# Fitting a minibinder to a 2'-5' RNA ligase

How does a small protein grip a surface where greasy side chains lie among charges of both signs and exposed loop backbone? Covering a nonpolar patch is usually favorable, but a polar group that gives up its water needs a suitable partner in return. That is the problem posed by this site on a 2'-5' RNA ligase from the Terrabacteria group.

Target sequence: MYTFHTTFDDQPELHRLVTAYQTALDGLGGLDIIPLKWLHLTMQGIGFTDEVSTDDVDAIAAAVTSRLKAMEPVELTFTRPVTDPEALQFHVQPAKGIREVRRAVRAGIAEVWGADRVPDPEIWTPHVSIAYSNSDGPAEPYAKALDSVEAEPVTVRVSQIQLIVIDRDERLYRWDTHMGVPLGPSTD

Starting minibinder, 88 residues long: GLEEMAKNLGFKSLKDFLEKMVDDNIYTEALELAAKEGRFDPKKDADEEGKFTLDETLELFAEVLEKKPEPEYQKIAKEIRKYLKENQ

A model of the two together, with the target as the first chain:
């Protein structure tokens, strides 16, 4: 599945923070821990590789690239993960900057396919999952474990996003990078 | 309805209201409250039918906001409570 997201591969301070929280979760079970190399913030899926044309993907990528040239890199601060119905995840702050990046991505998709293909969601929260839920059980033990970690917030700078292809045959979110899309011209 | 609630609070739209709840971390605190009080099971609630409804989400927002001293948040909580009561 083609998807726009950003990654955190070269973020050693964030990796240390994530490791601290994942270690606190080790004894609880019921989770698929997300490896550090697969950490991501998803902005918008566009379609399965067998359902969308390469020409449309190329047109969308060009439209998104053009729109992101007018934007600047954004900062995301990671503090403490929360329990969501599907995952344990950081809700990153501030949300506003990355929301505008996502709006530009969705506008690029709408330029090619129309607005009906990107309907407005009621609530979108920028988030990075550190574990997926894989079994039944109450949320309270996970929330308690996350609260037990003493760690300082980490701020990362996002200067590009990626158009990726997600592997659809797994329980683990993995991808191959199709192309990078910079946020520019932040370098003057 | 919900759009009227948002307009009564001075928001341009329901979407602007919900984005403020995200921006001010109220949505995140609502999830923390629900999790710590055992008010959902993330594994059972992860299917299409296991997520909070908008009304349940608004209830959690009101509970979070009512604990905050800011008059702006108290006003928002009161308007949410009014909406929920009128739409039982």
């Amino acid at each position: 599945m083609y998807t726009f997201h950003t990654t955190f591969d070269d973020q050693p301070e964030l990796h240390r923070l994530v490791t601290a929280y994942q270690t606190a979760l080790d004894g609880l079970g019921g989770l698929d821990i997300i490896p550090l190399k697969w950490l991501h913030l998803t902005m918008q899926g566009i379609g399965f590789t067998d359902e969308v044309s390469t020409d449309d993907v190329d047109a969308i990528a060009a439209a998104v690239t053009s729109r992101l040239k007018a934007m600047e890199p954004v900062e995301l601060t990671f503090t403490r993960p929360v329990t969501d119905p599907e995952a344990l995840q950081f809700h990153v702050q501030p949300a506003k900057g990355i929301r505008e990046v996502r709006r530009a991505v969705r506008a690029g998709i709408a330029e090619v396919w129309g607005a009906d293909r990107v309907p407005d969601p009621e609530i979108w929260t920028p988030h990075v999952s550190i574990a997926y839920s894989n079994s039944d059980g109450p949320a309270e033990p996970y929330a308690k474990a996350l609260d037990s970690v003493e760690a300082e917030p980490v701020t990362v700078r996002v200067s590009q996003i990626q158009l990726i292809v997600i592997d659809r045959d797994e329980r683990l979110y993995r991808w191959d990078t199709h192309m990078g899309v910079p946020l520019g011209p932040s370098t003057d | 309805g919900l759009e009227e609630m948002a307009k009564n609070l001075g928001f341009k739209s329901l979407k602007d209201f919900l984005e403020k709840m995200v921006d001010d971390n109220i949505y995140t605190e609502a999830l923390e409250l629900a999790a710590k009080e055992g008010r959902f099971d993330p594994k059972k609630d992860a299917d299409e039918e296991g997520k909070f409804t908008l009304d349940e989400t608004l209830e959690l927002f009101a509970e979070v906001l009512e604990k905050k001293p800011e008059p702006e948040y108290q006003k928002i909580a009161k308007e949410i409570r009014k909406y929920l009561k009128e739409n039982q």

All structures and binding effects described here come from computation, not measurement.

The binder meets the target with its second and third helices, the turn between them and the loop that follows. Each trial mutates the baseline, meaning the best design so far.

## Trial 1: Asn25 to Gly

Mutating Asn25 to Gly is predicted to render the binder less potent. Asn25, in the turn between the helices, hydrogen-bonds to the target's Gln93, which glycine hardly reaches. The lost bond and glycine's flexibility probably outweigh a new salt bridge between binder Glu32 and target Arg80. The baseline keeps Asn25.

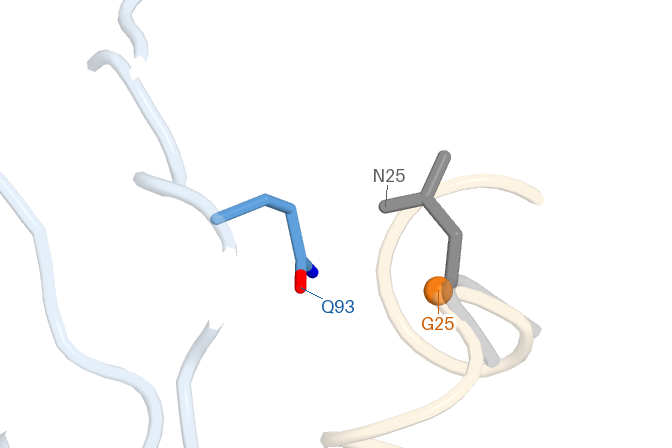
Asn25 to Gly beside target Gln93, with the old side chain in gray, the new residue in orange and the target in blue. These views use one predicted model apiece and draw its polar contacts as dashes; only those that persist from model to model count as bonds in the text.

## Trial 2: Asp16 to Glu

The Asp16 to Glu variant is predicted to bind better and becomes the baseline. Neither side chain makes a lasting target contact from this spot on helix 2, and binder Asp47 now sits near the like-charged target Asp136, so contacts do not explain the gain. Glutamate's greater preference for helices may contribute.

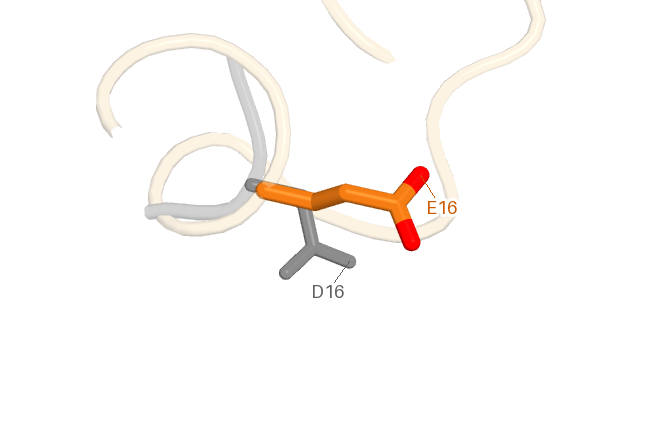
Asp16 to Glu, with no target residue near enough to draw.

## Trial 3: Glu19 to Pro

Carrying Glu19 to Pro, the modelled complex appears far less stable than the baseline. Glu19 forms salt bridges from helix 2 to the target's Arg99 and Arg103, whereas the variant cannot be placed reliably. Proline removes the charge and tends to break helices, and either effect could be responsible. Glu19 stays.

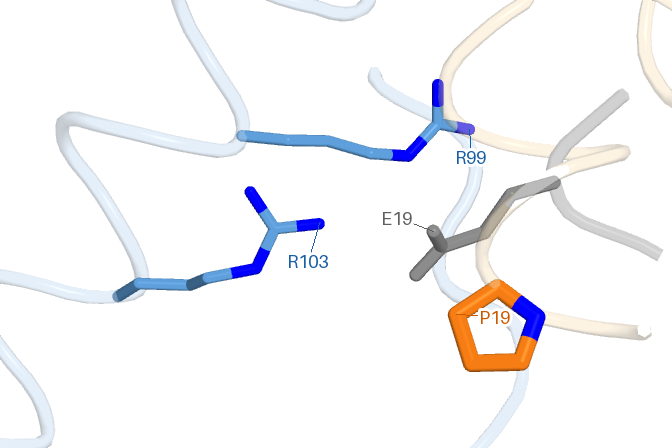
Glu19 to Pro, with target Arg99 and Arg103.

## Trial 4: Asp41 to Thr

Changing Asp41 to Thr raises the binder's predicted potency. In the loop after helix 3, Asp41 hydrogen-bonds to the backbone of target Gly137 but holds its negative charge close to target Asp136. Threonine rests against both without that bond, and relief of the repulsion plausibly covers the cost. Binder Pro42 also trades contact with target Pro85 for a backbone hydrogen bond to Gly137 and packing against Tyr142. Thr41 joins the baseline.

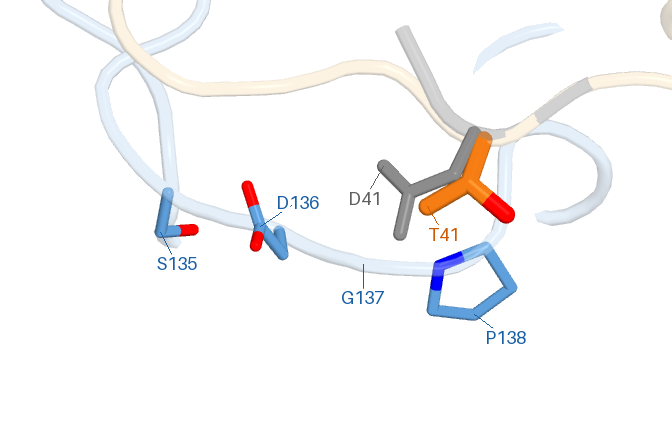
Asp41 to Thr, with the target loop from Ser135 to Pro138.

## Trial 5: Thr28 to Asp

The Thr28 to Asp variant is expected to bind about as well as the baseline. From helix 3, either residue touches the target's Val82 and hydrogen-bonds to its His91. The binder shifts, gaining a backbone hydrogen bond from Ala35 to target Glu140 while losing the salt bridge from Lys36 to target Asp147. Such exchanges may cancel, and Thr28 is retained.

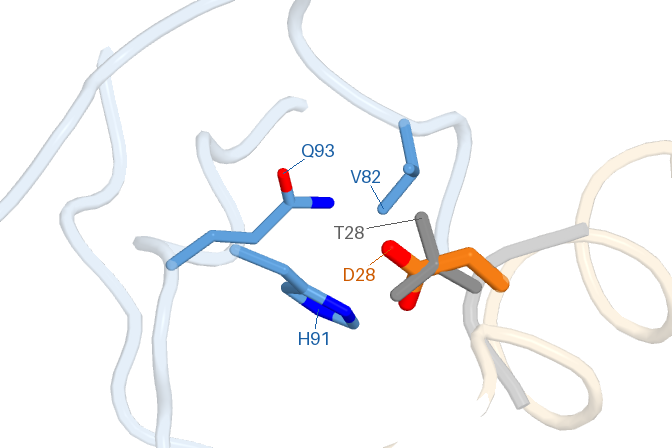
Thr28 to Asp, with target Val82, His91 and Gln93.

## Trial 6: Glu32 to Val and Phe40 to Glu

With Glu32 to Val and Phe40 to Glu, the computed complex appears much less stable. On helix 3, Val32 removes a like charge near target Asp147 and touches target Val82. In the loop, however, Phe40 lies against the target's Thr83, Asp84, Pro85 and Ala139, and glutamate holds none of them. Losing the ring is the likelier cause, although the pair does not isolate it. Neither mutation is kept.

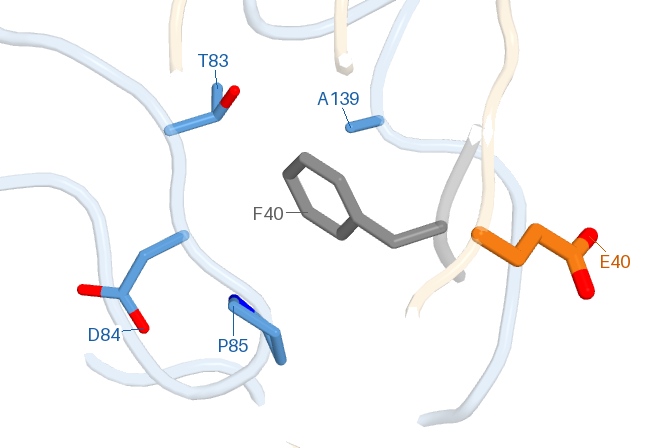
Phe40 to Glu, with target Thr83, Asp84, Pro85 and Ala139.

## Trial 7: Asp23 to Ser and Ala35 to Tyr

Together, Asp23 to Ser and Ala35 to Tyr are predicted to render the binder far less potent, and no trustworthy bound arrangement emerges. Serine cannot keep Asp23's salt bridge from helix 2 to target Arg99. Ala35, on helix 3, only grazes the target, but a bulky tyrosine may not fit there. Either could do the damage, and both are dropped.

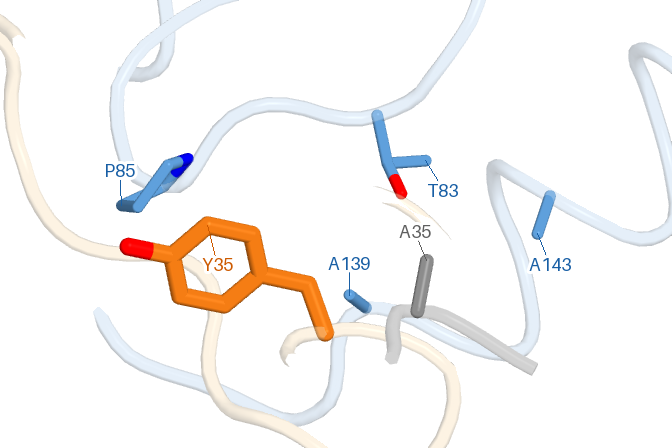
Ala35 to Tyr, with target Thr83, Pro85, Ala139 and Ala143.

## Trial 8: Thr41 to Arg and Ala46 to His

The variant with Thr41 to Arg and Ala46 to His is predicted to bind worse. Arg41 forms a salt bridge with target Glu86, which binder Ala46 touches in the baseline, and His46 meets target Tyr173 instead. The binder shifts, pulling Phe40 off the target's Thr83 and Asp84 and parting Lys36 from target Asp147. The new salt bridge seems not to repay these losses, so the baseline stands.

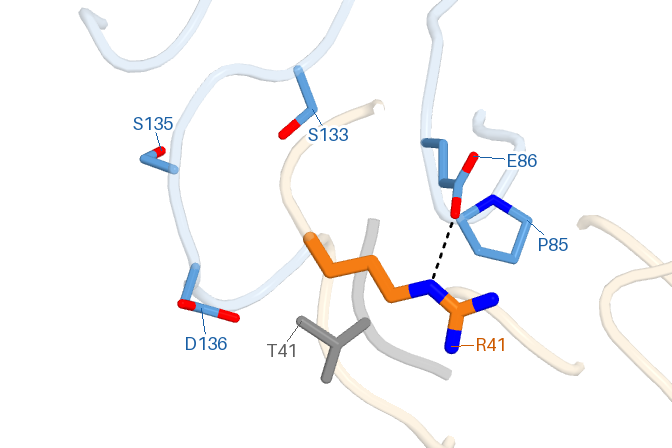
Thr41 to Arg, with the old binder laid onto the new pose near target Pro85, Glu86 and Ser133.

## Trial 9: Phe40 to Tyr

Carrying Phe40 to Tyr, the modelled complex appears less stable. Tyrosine keeps the ring's packing partners and adds hydrogen bonds to the backbone of target Thr83 and Asp84, but binder Pro42 loses target Tyr142. The hydroxyl may nudge the loop, or cost more to strip of water than its bonds return. Phe40 stays.

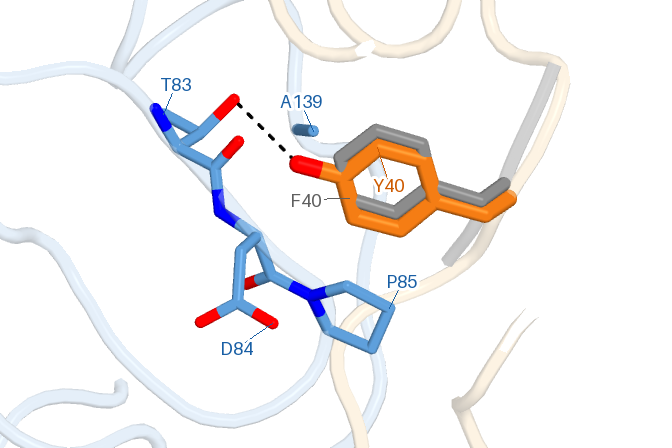
Phe40 to Tyr, with target Thr83, Asp84, Pro85 and Ala139.

## Trial 10: Asp23 to Arg and Phe40 to Ile

Combining Asp23 to Arg with Phe40 to Ile sharply lowers predicted potency and leaves the binder's position uncertain. Arginine would put a positive charge opposite target Arg99, and branched isoleucine may cover the patch around target Pro85 less well than a flat ring. The effects cannot be separated, and neither mutation goes forward.

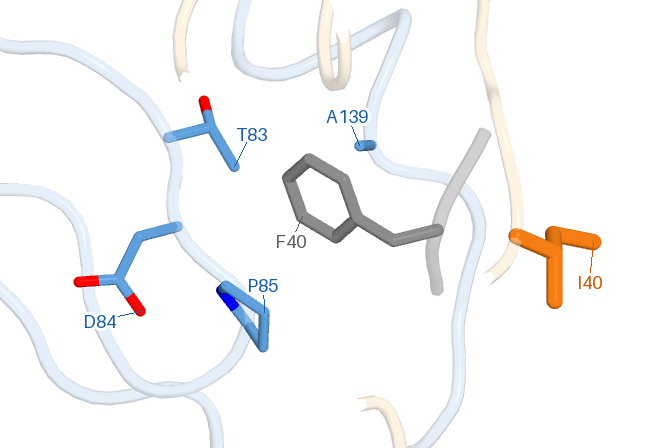
Phe40 to Ile, laid onto the baseline pose beside target Thr83, Asp84, Pro85 and Ala139.

## Trial 11: Phe40 to Tyr and Thr41 to Asn

The variant with Phe40 to Tyr and Thr41 to Asn is expected to bind worse and is set aside. Tyr40 retains only target Pro85, Asn41 lets go of target Asp136 and Gly137, and binder Pro42 loses its hold on Gly137 and Tyr142. Since Tyr40 alone is already unfavorable, asparagine's share is unclear.

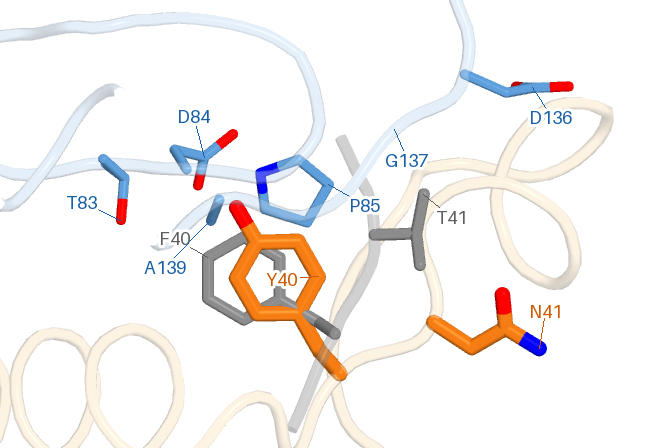
Phe40 to Tyr and Thr41 to Asn, with target Thr83 to Pro85, Asp136, Gly137 and Ala139.

## Trial 12: Asp23 to Glu

With Asp23 to Glu, the computed complex appears less stable. Glu23 still pairs with target Arg99 and also touches target Lys96, but binder Glu19 loses its own bridge to Arg99, and binder Thr41 leaves target Asp136. The extra methylene may upset the way the acids share that arginine. Asp23 remains.

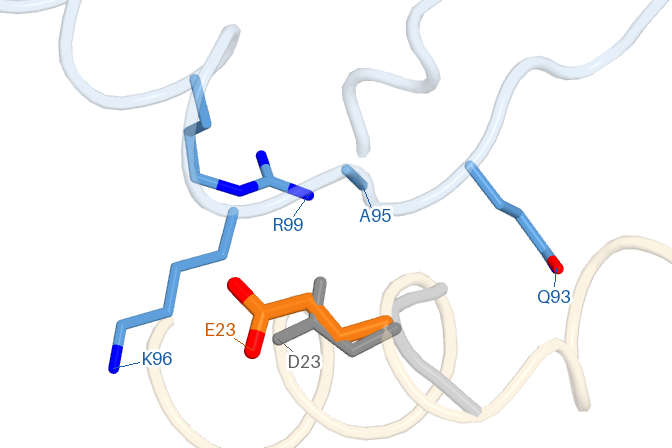
Asp23 to Glu, with target Gln93, Ala95, Lys96 and Arg99.

## Trial 13: Glu32 to Trp

Mutating Glu32 to Trp is predicted to leave the binder neither more nor less potent. Tryptophan removes the like charge near target Asp147 and spreads across the target's Arg80, Val82, Ala143, Leu146 and Asp147. The contacts do not explain why this brings no gain, and the baseline keeps Glu32.

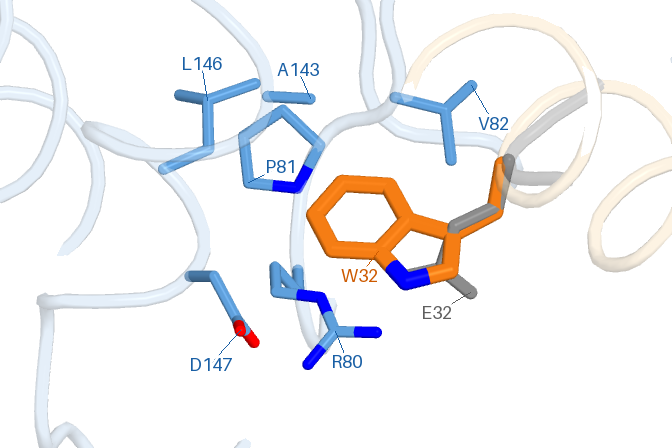
Glu32 to Trp, with target Arg80, Val82, Ala143, Leu146 and Asp147.

## Trial 14: Glu19 to Leu and Lys43 to Glu

The variant with Glu19 to Leu and Lys43 to Glu is predicted to bind far worse, with no dependable placement on the target. Leucine suits a helix but cannot form salt bridges with target Arg99 and Arg103, which suggests, alongside the proline result, that Glu19's charge matters. Still, Glu43 adds an acid to a loop near target Glu86 and Asp136 and may share the blame. Both are discarded.

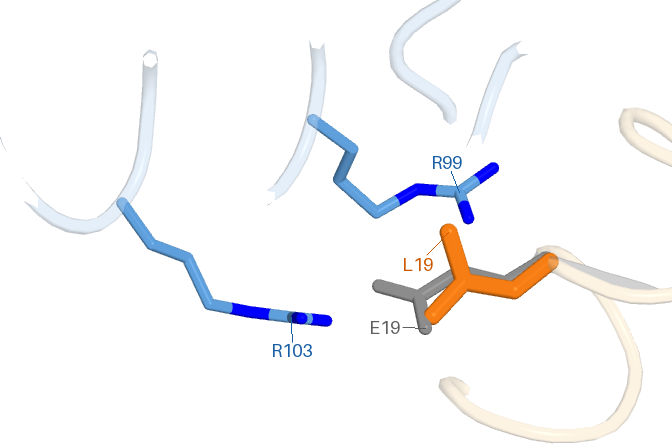
Glu19 to Leu, laid onto the baseline pose beside target Arg99 and Arg103.

## Trial 15: Lys43 to Val

Carrying Lys43 to Val, the modelled complex appears about as stable as the baseline. Lys43 bonds backbone to backbone with target Pro85, while valine does so with target Ser133 and touches Glu86 and Tyr132. As the binder shifts, its Leu31 gains target Pro85 and its Glu19 loses the bridge to target Arg99, among other trades that apparently balance. Lys43 stays.

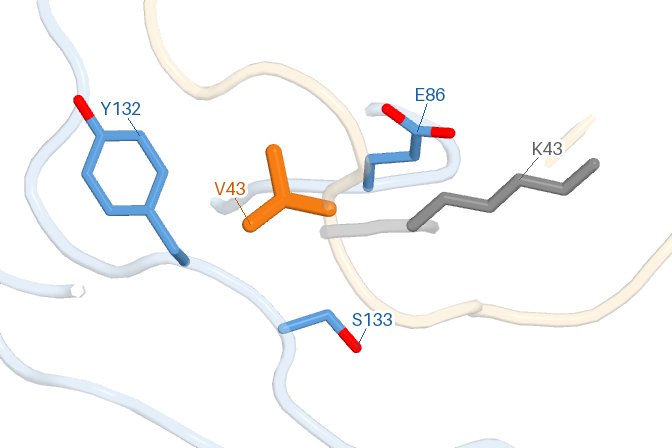
Lys43 to Val, with the old binder laid onto the new pose near target Glu86, Tyr132 and Ser133.

## Trial 16: Lys43 to Asp and Ala46 to Gly

Pairing Lys43 to Asp with Ala46 to Gly lowers predicted potency. Asp43 finds the same partners as valine but brings a like charge to target Glu86, and Gly46 gives up alanine's contact with that residue. The binder moves, separating Lys36 from target Asp147. Repulsion and a looser loop are both plausible causes, and the baseline is unchanged.

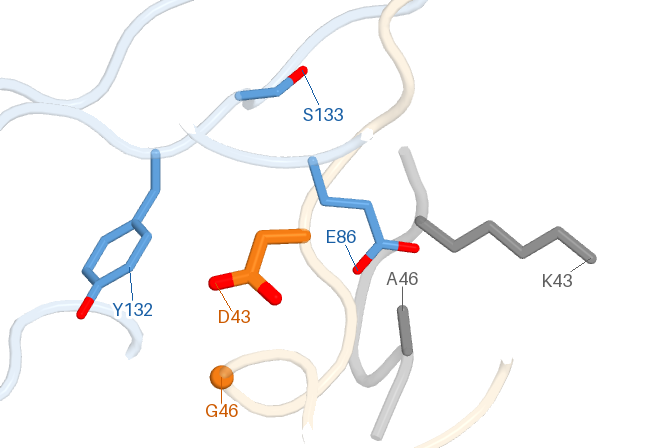
Lys43 to Asp and Ala46 to Gly, with the old binder laid onto the new pose near target Glu86, Tyr132 and Ser133.

## Trial 17: Asn25 to Asp and Lys43 to Asn

The variant with Asn25 to Asp and Lys43 to Asn is expected to bind about as well. Asp25 preserves the hydrogen bond to target Gln93. Asn43 keeps the backbone bond to target Pro85 while also reaching the target's Ser133 and Asp136. Conserving the original bonds probably accounts for the tie, and neither mutation is adopted.

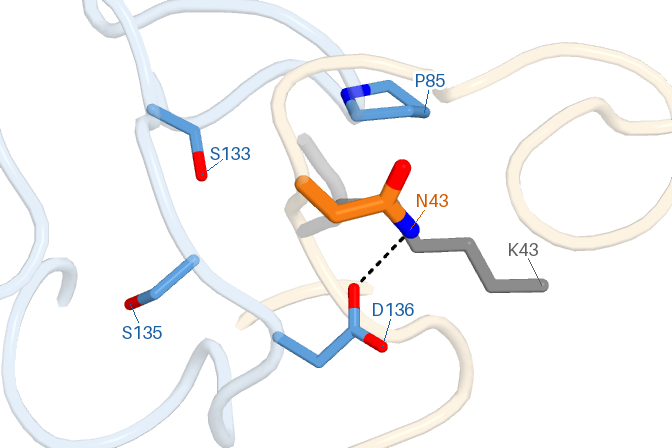
Lys43 to Asn, with target Pro85, Ser133, Ser135 and Asp136.

## Trial 18: Leu18 to Phe and Pro42 to Ile

With Leu18 to Phe and Pro42 to Ile, the computed complex appears more stable, and both enter the baseline. On helix 2, Phe18 lies against target Glu122 and Ile123, as leucine does. Ile42 keeps proline's contacts with target Gly137, Ala139 and Tyr142 and adds packing against Ser133 and Gly137, while binder Phe40 gains a backbone hydrogen bond to Ala139. A snugger loop may explain the gain, but neither mutation can be credited alone.

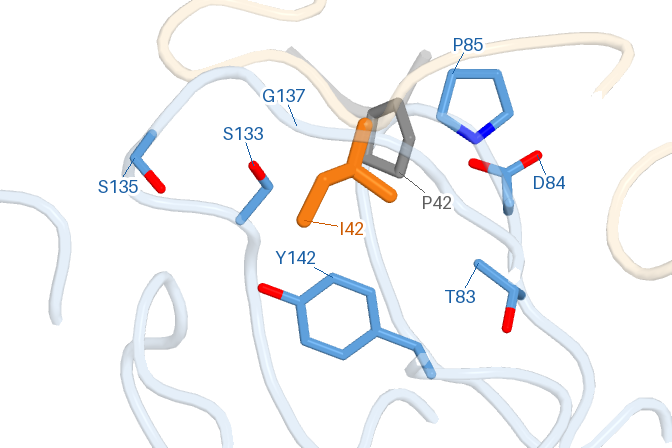
Pro42 to Ile, with target residues including Pro85, Ser133, Gly137 and Tyr142.

## The resulting design

The best design carries Asp16 to Glu, Leu18 to Phe, Asp41 to Thr and Pro42 to Ile, and is predicted to bind far better than the start, with a confidently modelled interface.

Final sequence: GLEEMAKNLGFKSLKEFFEKMVDDNIYTEALELAAKEGRFTIKKDADEEGKFTLDETLELFAEVLEKKPEPEYQKIAKEIRKYLKENQ

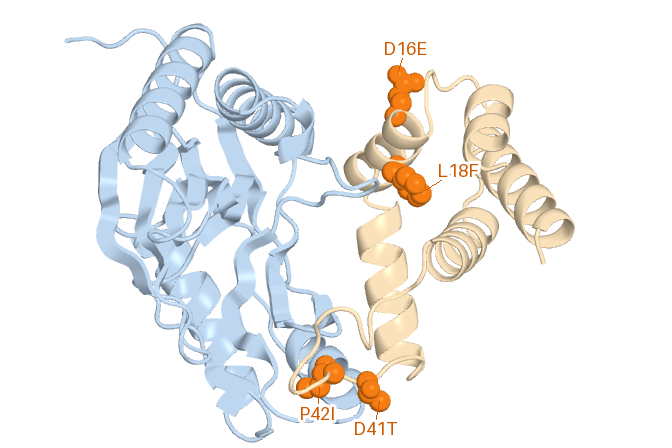
The whole final complex, with the target in pale blue, the binder in pale orange and side chains that differ from the start as orange spheres.

## What this target wants from a binder

On helix 2, the predictions favor acids facing the target's arginines: glutamate at binder position 19 for Arg99 and Arg103, and the shorter aspartate at 23 for Arg99. A hydrophobic residue at 18 covers target Ile123, and a hydrogen-bonding side chain at 25 meets target Gln93. Binder Lys15, Val22, Tyr27 and Lys36 also line the interface, though no trial tests them.

In the binder's loop, the predictions favor phenylalanine at 40, threonine over aspartate at 41, and a nonpolar residue at 42 against target Tyr142, with backbone hydrogen bonds fastening the loop to the target. Binder positions 28, 32 and 43 tolerate some substitution without predicted benefit.

The predictions argue against proline at 19, glycine at 25, added polarity at 40 and, more tentatively, acids at 41 or 43, near the target's Asp136 and Glu86. They also caution against judging a mutation by its own new contacts, since an added hydrogen bond or salt bridge can come with losses elsewhere in the interface.